Mutating a minibinder against a Spirosoma PqqD family protein

The target is a PqqD family protein from Spirosoma, with the sequence: MIVNQYIISPAIVCENFDNEVIIVNMSRGHYYSLRDASFTIWQGLAAGLSPENLLAYLTTTYTVEENALHQPLRYFLDQLAMEGLIIEGTPAQVDTLPAPENRQAFTSPTLEIYTDMADLLALDPIHDVSPVEGWPIKK

The starting binder is a 65-residue minibinder: MKVRLRIIEEIDGDYIIYYFEAEYEGRKIKRRIKRPPSSDSFQEVMIFFLLMVLYLIRRSKREEQ

Co-folded model of the target and the binder:
Amino acid sequence: MIVNQYIISPAIVCENFDNEVIIVNMSRGHYYSLRDASFTIWQGLAAGLSPENLLAYLTTTYTVEENALHQPLRYFLDQLAMEGLIIEGTPAQVDTLPAPENRQAFTSPTLEIYTDMADLLALDPIHDVSPVEGWPIKK
Amino acid sequence: MKVRLRIIEEIDGDYIIYYFEAEYEGRKIKRRIKRPPSSDSFQEVMIFFLLMVLYLIRRSKREEQ
Repeated sequence: MIVNQYIISPAIVCENFDNEVIIVNMSRGHYYSLRDASFTIWQGLAAGLSPENLLAYLTTTYTVEENALHQPLRYFLDQLAMEGLIIEGTPAQVDTLPAPENRQAFTSPTLEIYTDMADLLALDPIHDVSPVEGWPIKK
Repeated sequence: MKVRLRIIEEIDGDYIIYYFEAEYEGRKIKRRIKRPPSSDSFQEVMIFFLLMVLYLIRRSKREEQ
């Protein structure tokens, strides 16, 4: 049973790239990648679905019974909360989202946690501010 | 392990167009963002740029076998 209500933490930034969301927690210096079911769950949370409505929405998106979703969803939401990506709060009163025409096979959501952001950015900091070659517009 | 970054800005009427190119491990991504000039818009653009670079890194690492 999922008893907490969640909203997206105001302390994070994120952006969708294709069917993946990249999230940065600026206060911790971690970044995250959510794909597949994790992506879908994040979109639901961002849209304002409660955990109960998110559970129902997942049954319209994936070929999986609601009974099999409770533990994977609870575990994933707990991971998001532990990383400070969601916090307790009252979500918007959105009941559901448009259902896809074709349901997909369900794979349990995972949270990919990356702690090497500072190392990646420090290895070759931005030094090249010259015009980008190959763009059609030059002055 | 290096990320090569190129940024150019161009004025288009009342807007600034930002052209981004990032390269990591031989893979490139290009994106273009058009925004009105303001400090909030610049911060938004730089945050998007960070997220784009991180996406490129993750995609590149997945494509390595």

All structures and binding effects described here are computed predictions, and none has been measured.

The first trial puts glutamate in place of the binder's Phe20, a strand residue that only grazes the target's Trp135. The mutation is predicted to be neutral. The binder shifts, and the glutamate finds no lasting partner, so the ring probably contributes little. The starting design remains the parent, the design on which the next mutation is made.

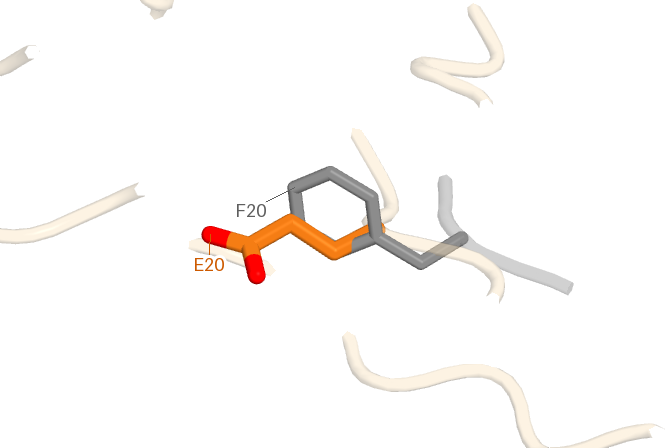
Glutamate (orange) in place of Phe20 (gray), with the old binder overlaid on the new pose; target residues, blue in these close-ups, are too distant to appear here. Dashes in these pictures mark polar contacts in a single prediction; the text goes by what most predictions agree on, which may be fewer bonds.

Trial 2 tests glutamine in place of Phe48, which lies on the binder's helix against the target's Glu15 and Phe17. Computed binding is essentially unchanged, and the parent stays. The pose moves and glutamine holds neither contact, suggesting that this packing is dispensable.

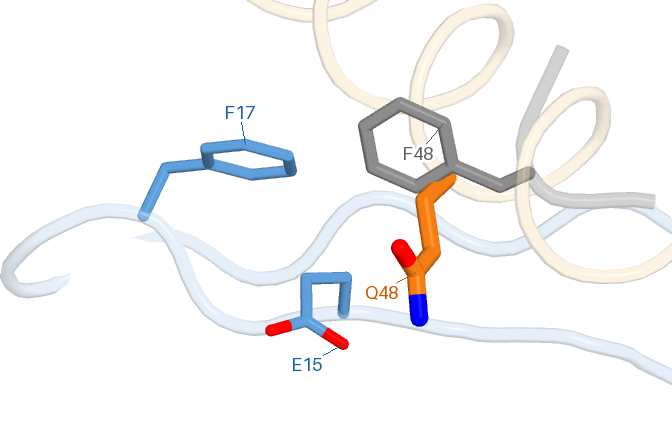
Glutamine in place of Phe48, with the target's Glu15 and Phe17.

Next comes arginine in place of Val3, on the binder's first strand, where valine just brushes the target's Asp124. Predicted binding stays about level, so the mutation is not kept. In a shifted pose the arginine rests against the target's Leu123, a contact that apparently brings no net gain.

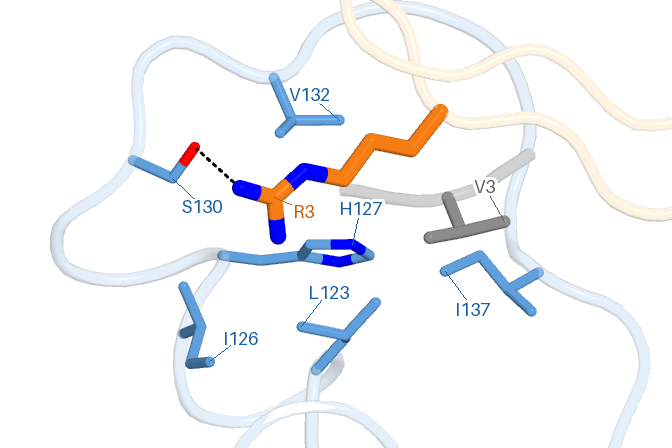
Arginine in place of Val3, the old binder overlaid on the new pose, with target residues including Leu123, Ile126 and His127.

Trial 4 combines lysine in place of Arg31, on the binder's third strand, with arginine in place of Ile57, on its helix. Arg31 scarcely reaches the target's Trp135, while Ile57 packs against the target's Leu120. The pair is predicted to strengthen binding and becomes part of the parent. As the binder repositions, Lys31 forms a salt bridge to the target's Glu15, hydrogen-bonds to the Asn16 backbone and leans on Phe17. Arg57 forms a salt bridge to the target's Asp116. Pairing positive side chains with these acidic sites plausibly explains the gain, though the two mutations cannot be credited separately.

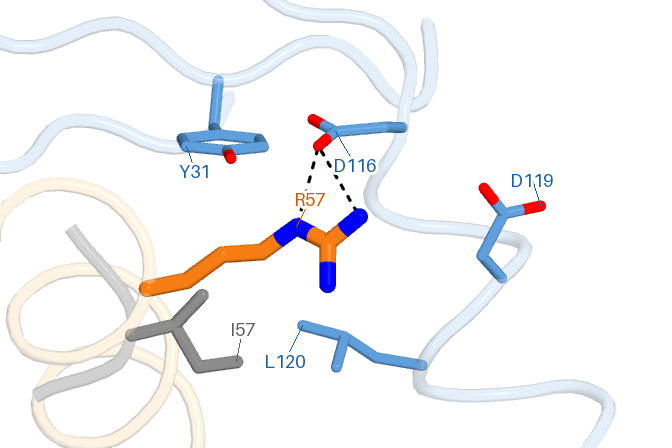
Arginine in place of Ile57, with the target's Tyr31, Asp116, Asp119 and Leu120.

Trial 5 introduces lysine in place of Arg58, a helix residue lying against the target's Tyr31 and Tyr114. Predicted binding is much weaker, and the parent is retained. The pose changes, and the lysine leaves Tyr31, contacting the target's Ile22, Ser33 and Tyr114. It makes a salt bridge to the target's Glu20 but also approaches the like-charged Arg35. Positive charge alone seems insufficient here: arginine's broad, flat end probably suits the tyrosine rings better.

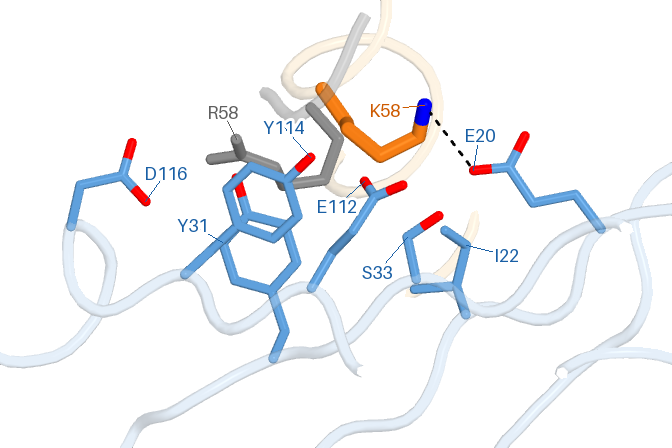
Lysine in place of Arg58, with target residues including Glu20, Tyr31 and Tyr114.

In trial 6 the binder receives glutamate in place of Asp40 and valine in place of Leu54. Asp40 sits in a loop without a stable target contact, whereas Leu54, on the helix, packs against the target's Ile22, Tyr31 and Met117. Computed binding goes down, so both are dropped. Glu40 also has no partner. In the shifted complex, Val54 keeps Ile22 and Tyr31 but trades Met117 for the target's Leu120. Valine is shorter and less suited to helices, making it the likelier cause, although it is not tested alone.

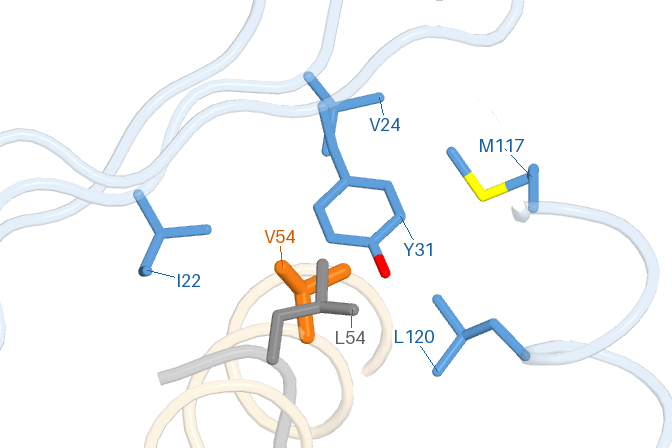
Valine in place of Leu54, with the target's Ile22, Val24, Tyr31, Met117 and Leu120.

Trial 7 places alanine in place of Ile7, a residue of the binder's first strand with no consistent hold on the target. This is predicted to stabilize the complex, and Ala7 joins the parent. The alanine only skims the target's Asp128, Val129 and Glu133 to Trp135. Elsewhere, the binder's Met1 gains contact with the target's Asp119, Phe49 with Trp135, and Val53 with Leu120. The benefit may be indirect, with a smaller side chain letting other parts of the binder settle against the target.

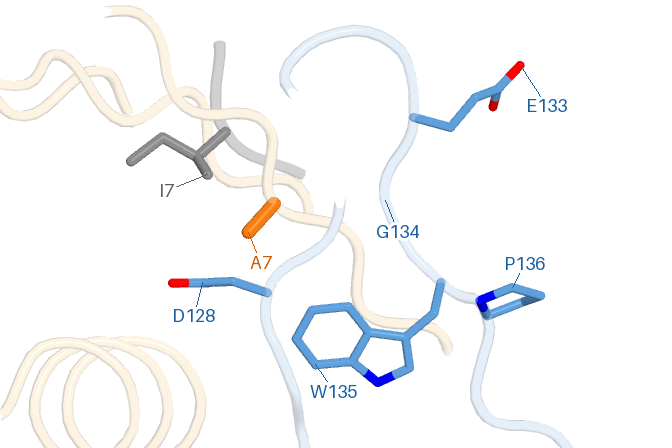
Alanine in place of Ile7, with target residues including Asp128, Glu133 and Trp135.

Trial 8 pairs phenylalanine in place of Tyr18 with proline in place of Leu54. The binder's Tyr18, on the second strand, makes no regular target contact; Leu54 now touches the target's Ile22, Tyr31, Met117 and Leu120. The combination is predicted to be strongly deleterious and is discarded. Phe18 remains unengaged, while Pro54 loses Met117. Proline also lacks the backbone hydrogen needed for helical hydrogen bonding, so it is the more probable source of the penalty.

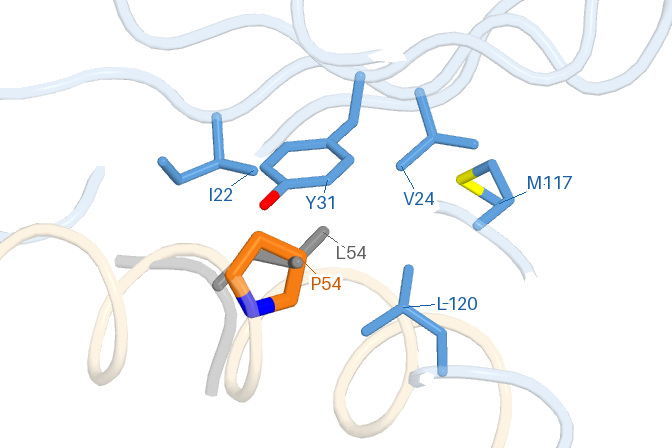
Proline in place of Leu54, with the target's Ile22, Val24, Tyr31, Met117 and Leu120.

Trial 9 makes two helix mutations, isoleucine in place of Leu51 and aspartate in place of Arg58. Leu51 covers the target's Val13, Cys14, Glu15, Phe17 and Ile22. Arg58 packs on the target's Tyr31 and Tyr114, hydrogen-bonding to the latter. Predicted binding is weaker, and the parent stands. With the pose altered, Ile51 keeps most of its patch, exchanging Glu15 for Val24. Asp58 hydrogen-bonds to the target's Tyr31 but no longer reaches Tyr114. As with lysine, failing to engage both tyrosines may be costly, though the isoleucine could contribute too.

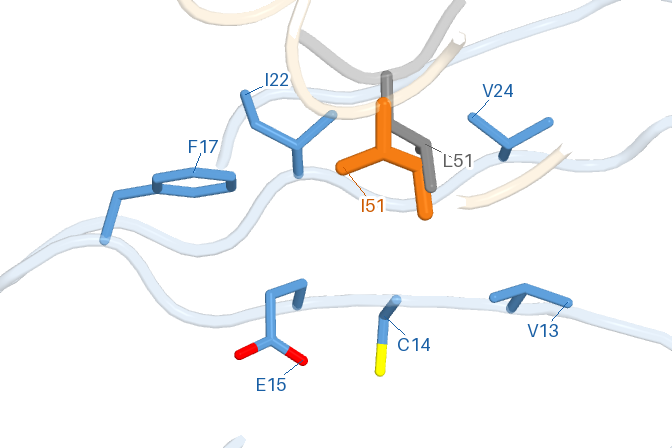
Isoleucine in place of Leu51, with the target's Val13, Cys14, Glu15, Phe17, Ile22 and Val24.

Trial 10 examines tryptophan in place of Tyr55, which extends from the binder's helix onto the target's Phe17, Glu20 and Ile22. Computed binding falls sharply, and tyrosine is kept. Tryptophan touches the same residues and even adds a hydrogen bond to Glu20, but the binder moves and its Lys31 loses packing against the target's Glu15. The larger ring may fit only at the expense of neighboring interactions.

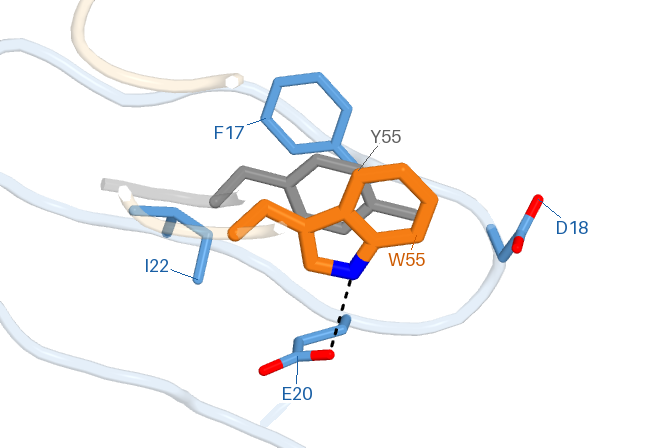
Tryptophan in place of Tyr55, with the target's Phe17, Asp18, Glu20 and Ile22.

Trial 11 brings tyrosine in place of Phe49 and leucine in place of Arg57, both on the helix. Phe49 lies against the target's Trp135. Arg57 forms salt bridges with the target's Asp116 and Asp119, hydrogen-bonds to the Asp116 backbone and packs on Leu120. Together the mutations are predicted to destabilize the complex severely, and neither is kept. The pose shifts, leaving Tyr49 in only glancing contact with the target's Val129. Leu57 retains Leu120 but cannot pair with the aspartates. Those lost polar interactions are a plausible cause, with the share of Tyr49 unknown.

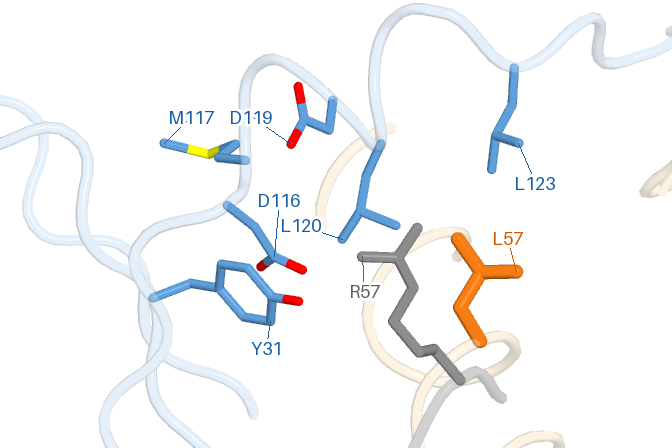
Leucine in place of Arg57, with target residues including Asp116, Asp119 and Leu120.

Trial 12 tests glutamine in place of Leu54, the binder residue nestled among the target's Ile22, Tyr31, Met117 and Leu120. The mutation is predicted to weaken binding, so leucine stays. In a changed pose, glutamine hydrogen-bonds to Tyr31 and still touches Leu120, but gives up Ile22 and Met117. A polar amide appears poorly matched to this largely hydrophobic site. Valine and proline also lose Met117, suggesting that leucine's reach matters as well.

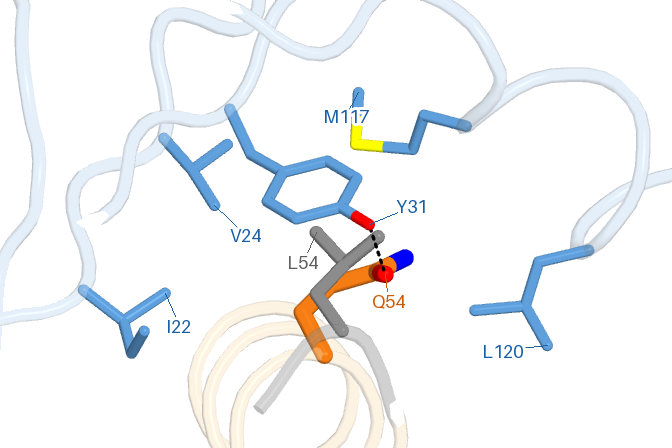
Glutamine in place of Leu54, with the target's Ile22, Val24, Tyr31, Met117 and Leu120.

Trial 13 combines tyrosine in place of Ile29 with valine in place of Leu51. The binder's Ile29, on the third strand, touches the target's Phe17, while Leu51 spans the target's Val13 to Glu15, Phe17 and Ile22. Predicted binding is weaker, leaving the parent unchanged. Tyr29 preserves its contact, but Val51 retains only Phe17 and Ile22. Valine is probably too small to cover the patch, although an effect of the tyrosine cannot be excluded.

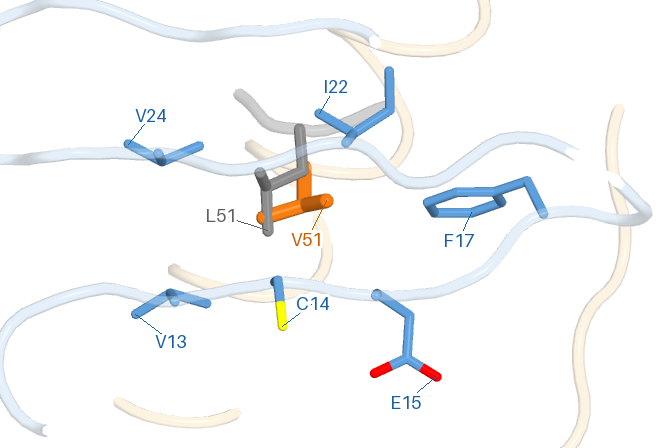
Valine in place of Leu51, with the target's Val13, Cys14, Glu15, Phe17, Ile22 and Val24.

Trial 14 has threonine in place of Ile8, which packs from the binder's first strand against the target's Pro131. The predicted effect is neutral, and the parent is retained. The binder shifts and threonine has no persistent partner, so the proline contact seems to matter little.

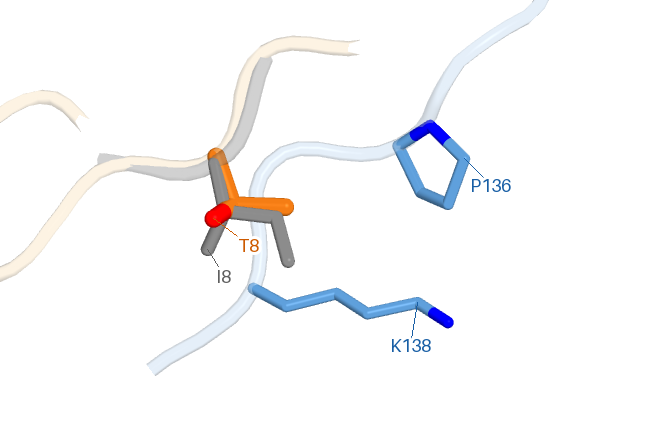
Threonine in place of Ile8, the old binder overlaid on the new pose, with the target's Pro136 and Lys138.

Trial 15 puts methionine in place of Arg57, the binder residue that pairs with the target's Asp116 and Asp119 and lies against Leu120. Computed binding drops steeply, and arginine is kept. The pose changes, with methionine packing on the target's Met117 and making none of arginine's polar interactions. Because this mutation comes alone, it is good evidence that a long side chain is not enough. Together with the isoleucine and leucine variants, it suggests that this site needs a charged, hydrogen-bonding tip.

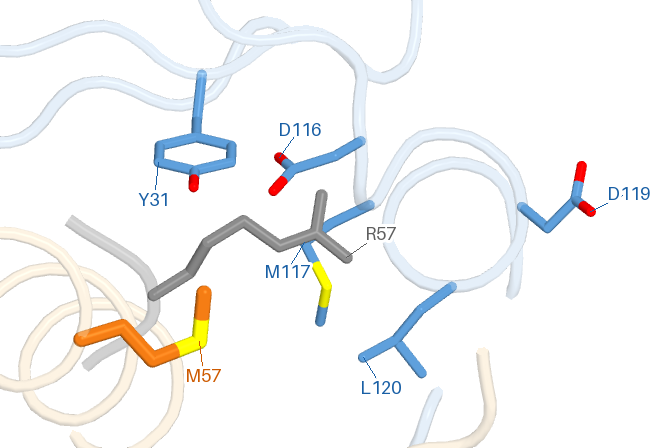
Methionine in place of Arg57, with target residues including Asp116, Met117, Asp119 and Leu120.

Trial 16 joins tryptophan in place of Lys2 with isoleucine in place of Leu51. The binder's Lys2 is a loop residue with no steady partner; Leu51 covers the target's patch from Val13 to Ile22. Predicted binding hardly changes, and the pair is not adopted. Trp2 stays unengaged, and Ile51 again swaps the target's Glu15 for Val24. Isoleucine therefore seems tolerable, which points to Asp58 as the main liability in trial 9.

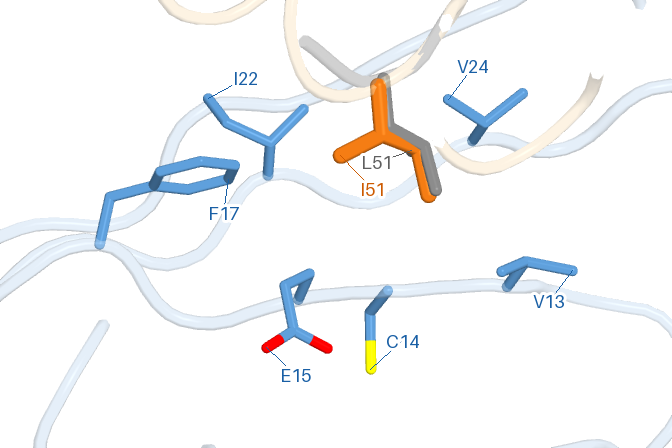
Isoleucine in place of Leu51, with the target's Val13, Cys14, Glu15, Phe17, Ile22 and Val24.

Trial 17 introduces glutamate in place of Val3 and asparagine in place of Phe42. In this parent, Val3 packs against the target's Leu123, and Phe42, on the helix, against the target's His127. The pair is predicted to be neutral, so the parent stays. After a shift in pose, Glu3 keeps Leu123 and adds a salt bridge to the target's Lys138, while Asn42 merely grazes Trp135. The gain and loss may cancel, or both may be minor.

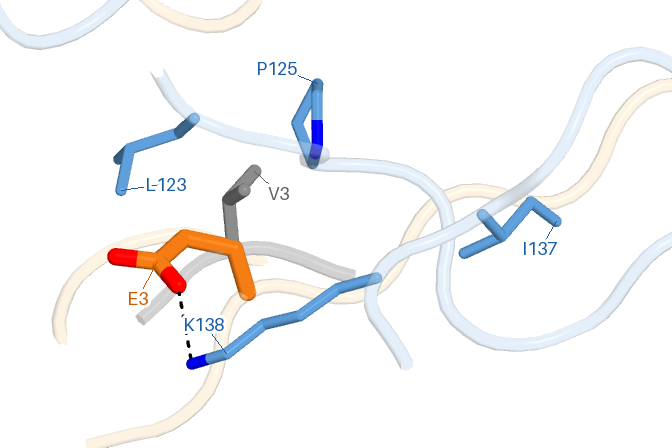
Glutamate in place of Val3, with the target's Leu123, Pro125, Ile137 and Lys138.

Trial 18 tests alanine in place of Val3, the binder's strand residue against the target's Leu123. Predicted binding is stronger, and Ala3 is carried forward. Alanine gives up Leu123 and only brushes the target's Asp128. The binder's Ile33 gains contact with the target's Glu15, while Phe48 loses it and Met1 leaves the target's Asp119 and Leu120. These contacts do not clearly explain the improvement.

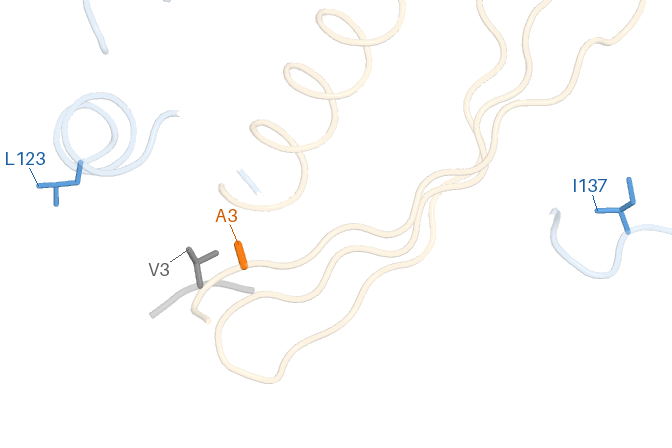
Alanine in place of Val3, with the target's Leu123 and Ile137.

This design is the best overall, carrying Ala3, Ala7, Lys31 and Arg57. Its interface is modelled with confidence, and its predicted binding is much stronger than that of the start.

Its sequence is: MKARLRAIEEIDGDYIIYYFEAEYEGRKIKKRIKRPPSSDSFQEVMIFFLLMVLYLRRRSKREEQ

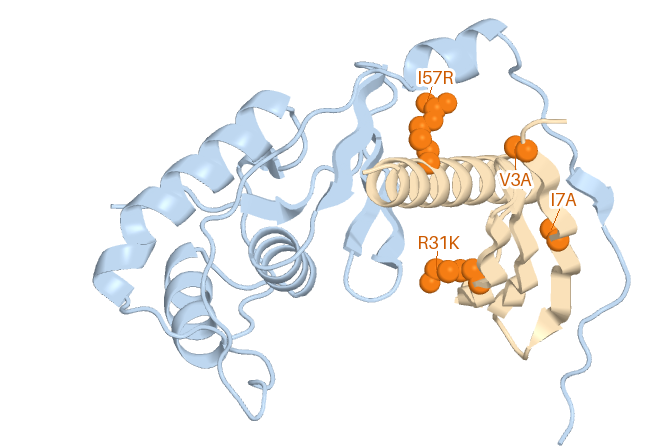
The whole final complex, with the target pale blue, the binder pale orange and side chains that differ from the start as orange spheres.

The predictions favor a binder helix with a closely fitted hydrophobic center. Position 51 suits leucine, or apparently isoleucine, over the target's Val13, Phe17 and Ile22. Position 54 suits leucine against the target's Ile22, Tyr31 and Met117, and position 55 prefers tyrosine to tryptophan beside the target's Phe17 and Glu20.

Around that center, the predictions favor particular positive side chains: Arg57 for the target's Asp116, and Arg58 for its Tyr31 and Tyr114. The binder's Lys31 complements the target's Glu15, though its contribution is never isolated. Alanine is favored at binder positions 3 and 7, while the original side chains at 8, 20 and 48 appear replaceable.

The predictions argue against hydrophobic replacements at binder position 57, lysine or aspartate at 58, extra bulk at 55, glutamine at 54, and probably valine at 51 or 54 and proline at 54. A new hydrogen bond or salt bridge does not appear to compensate for disturbing this fit.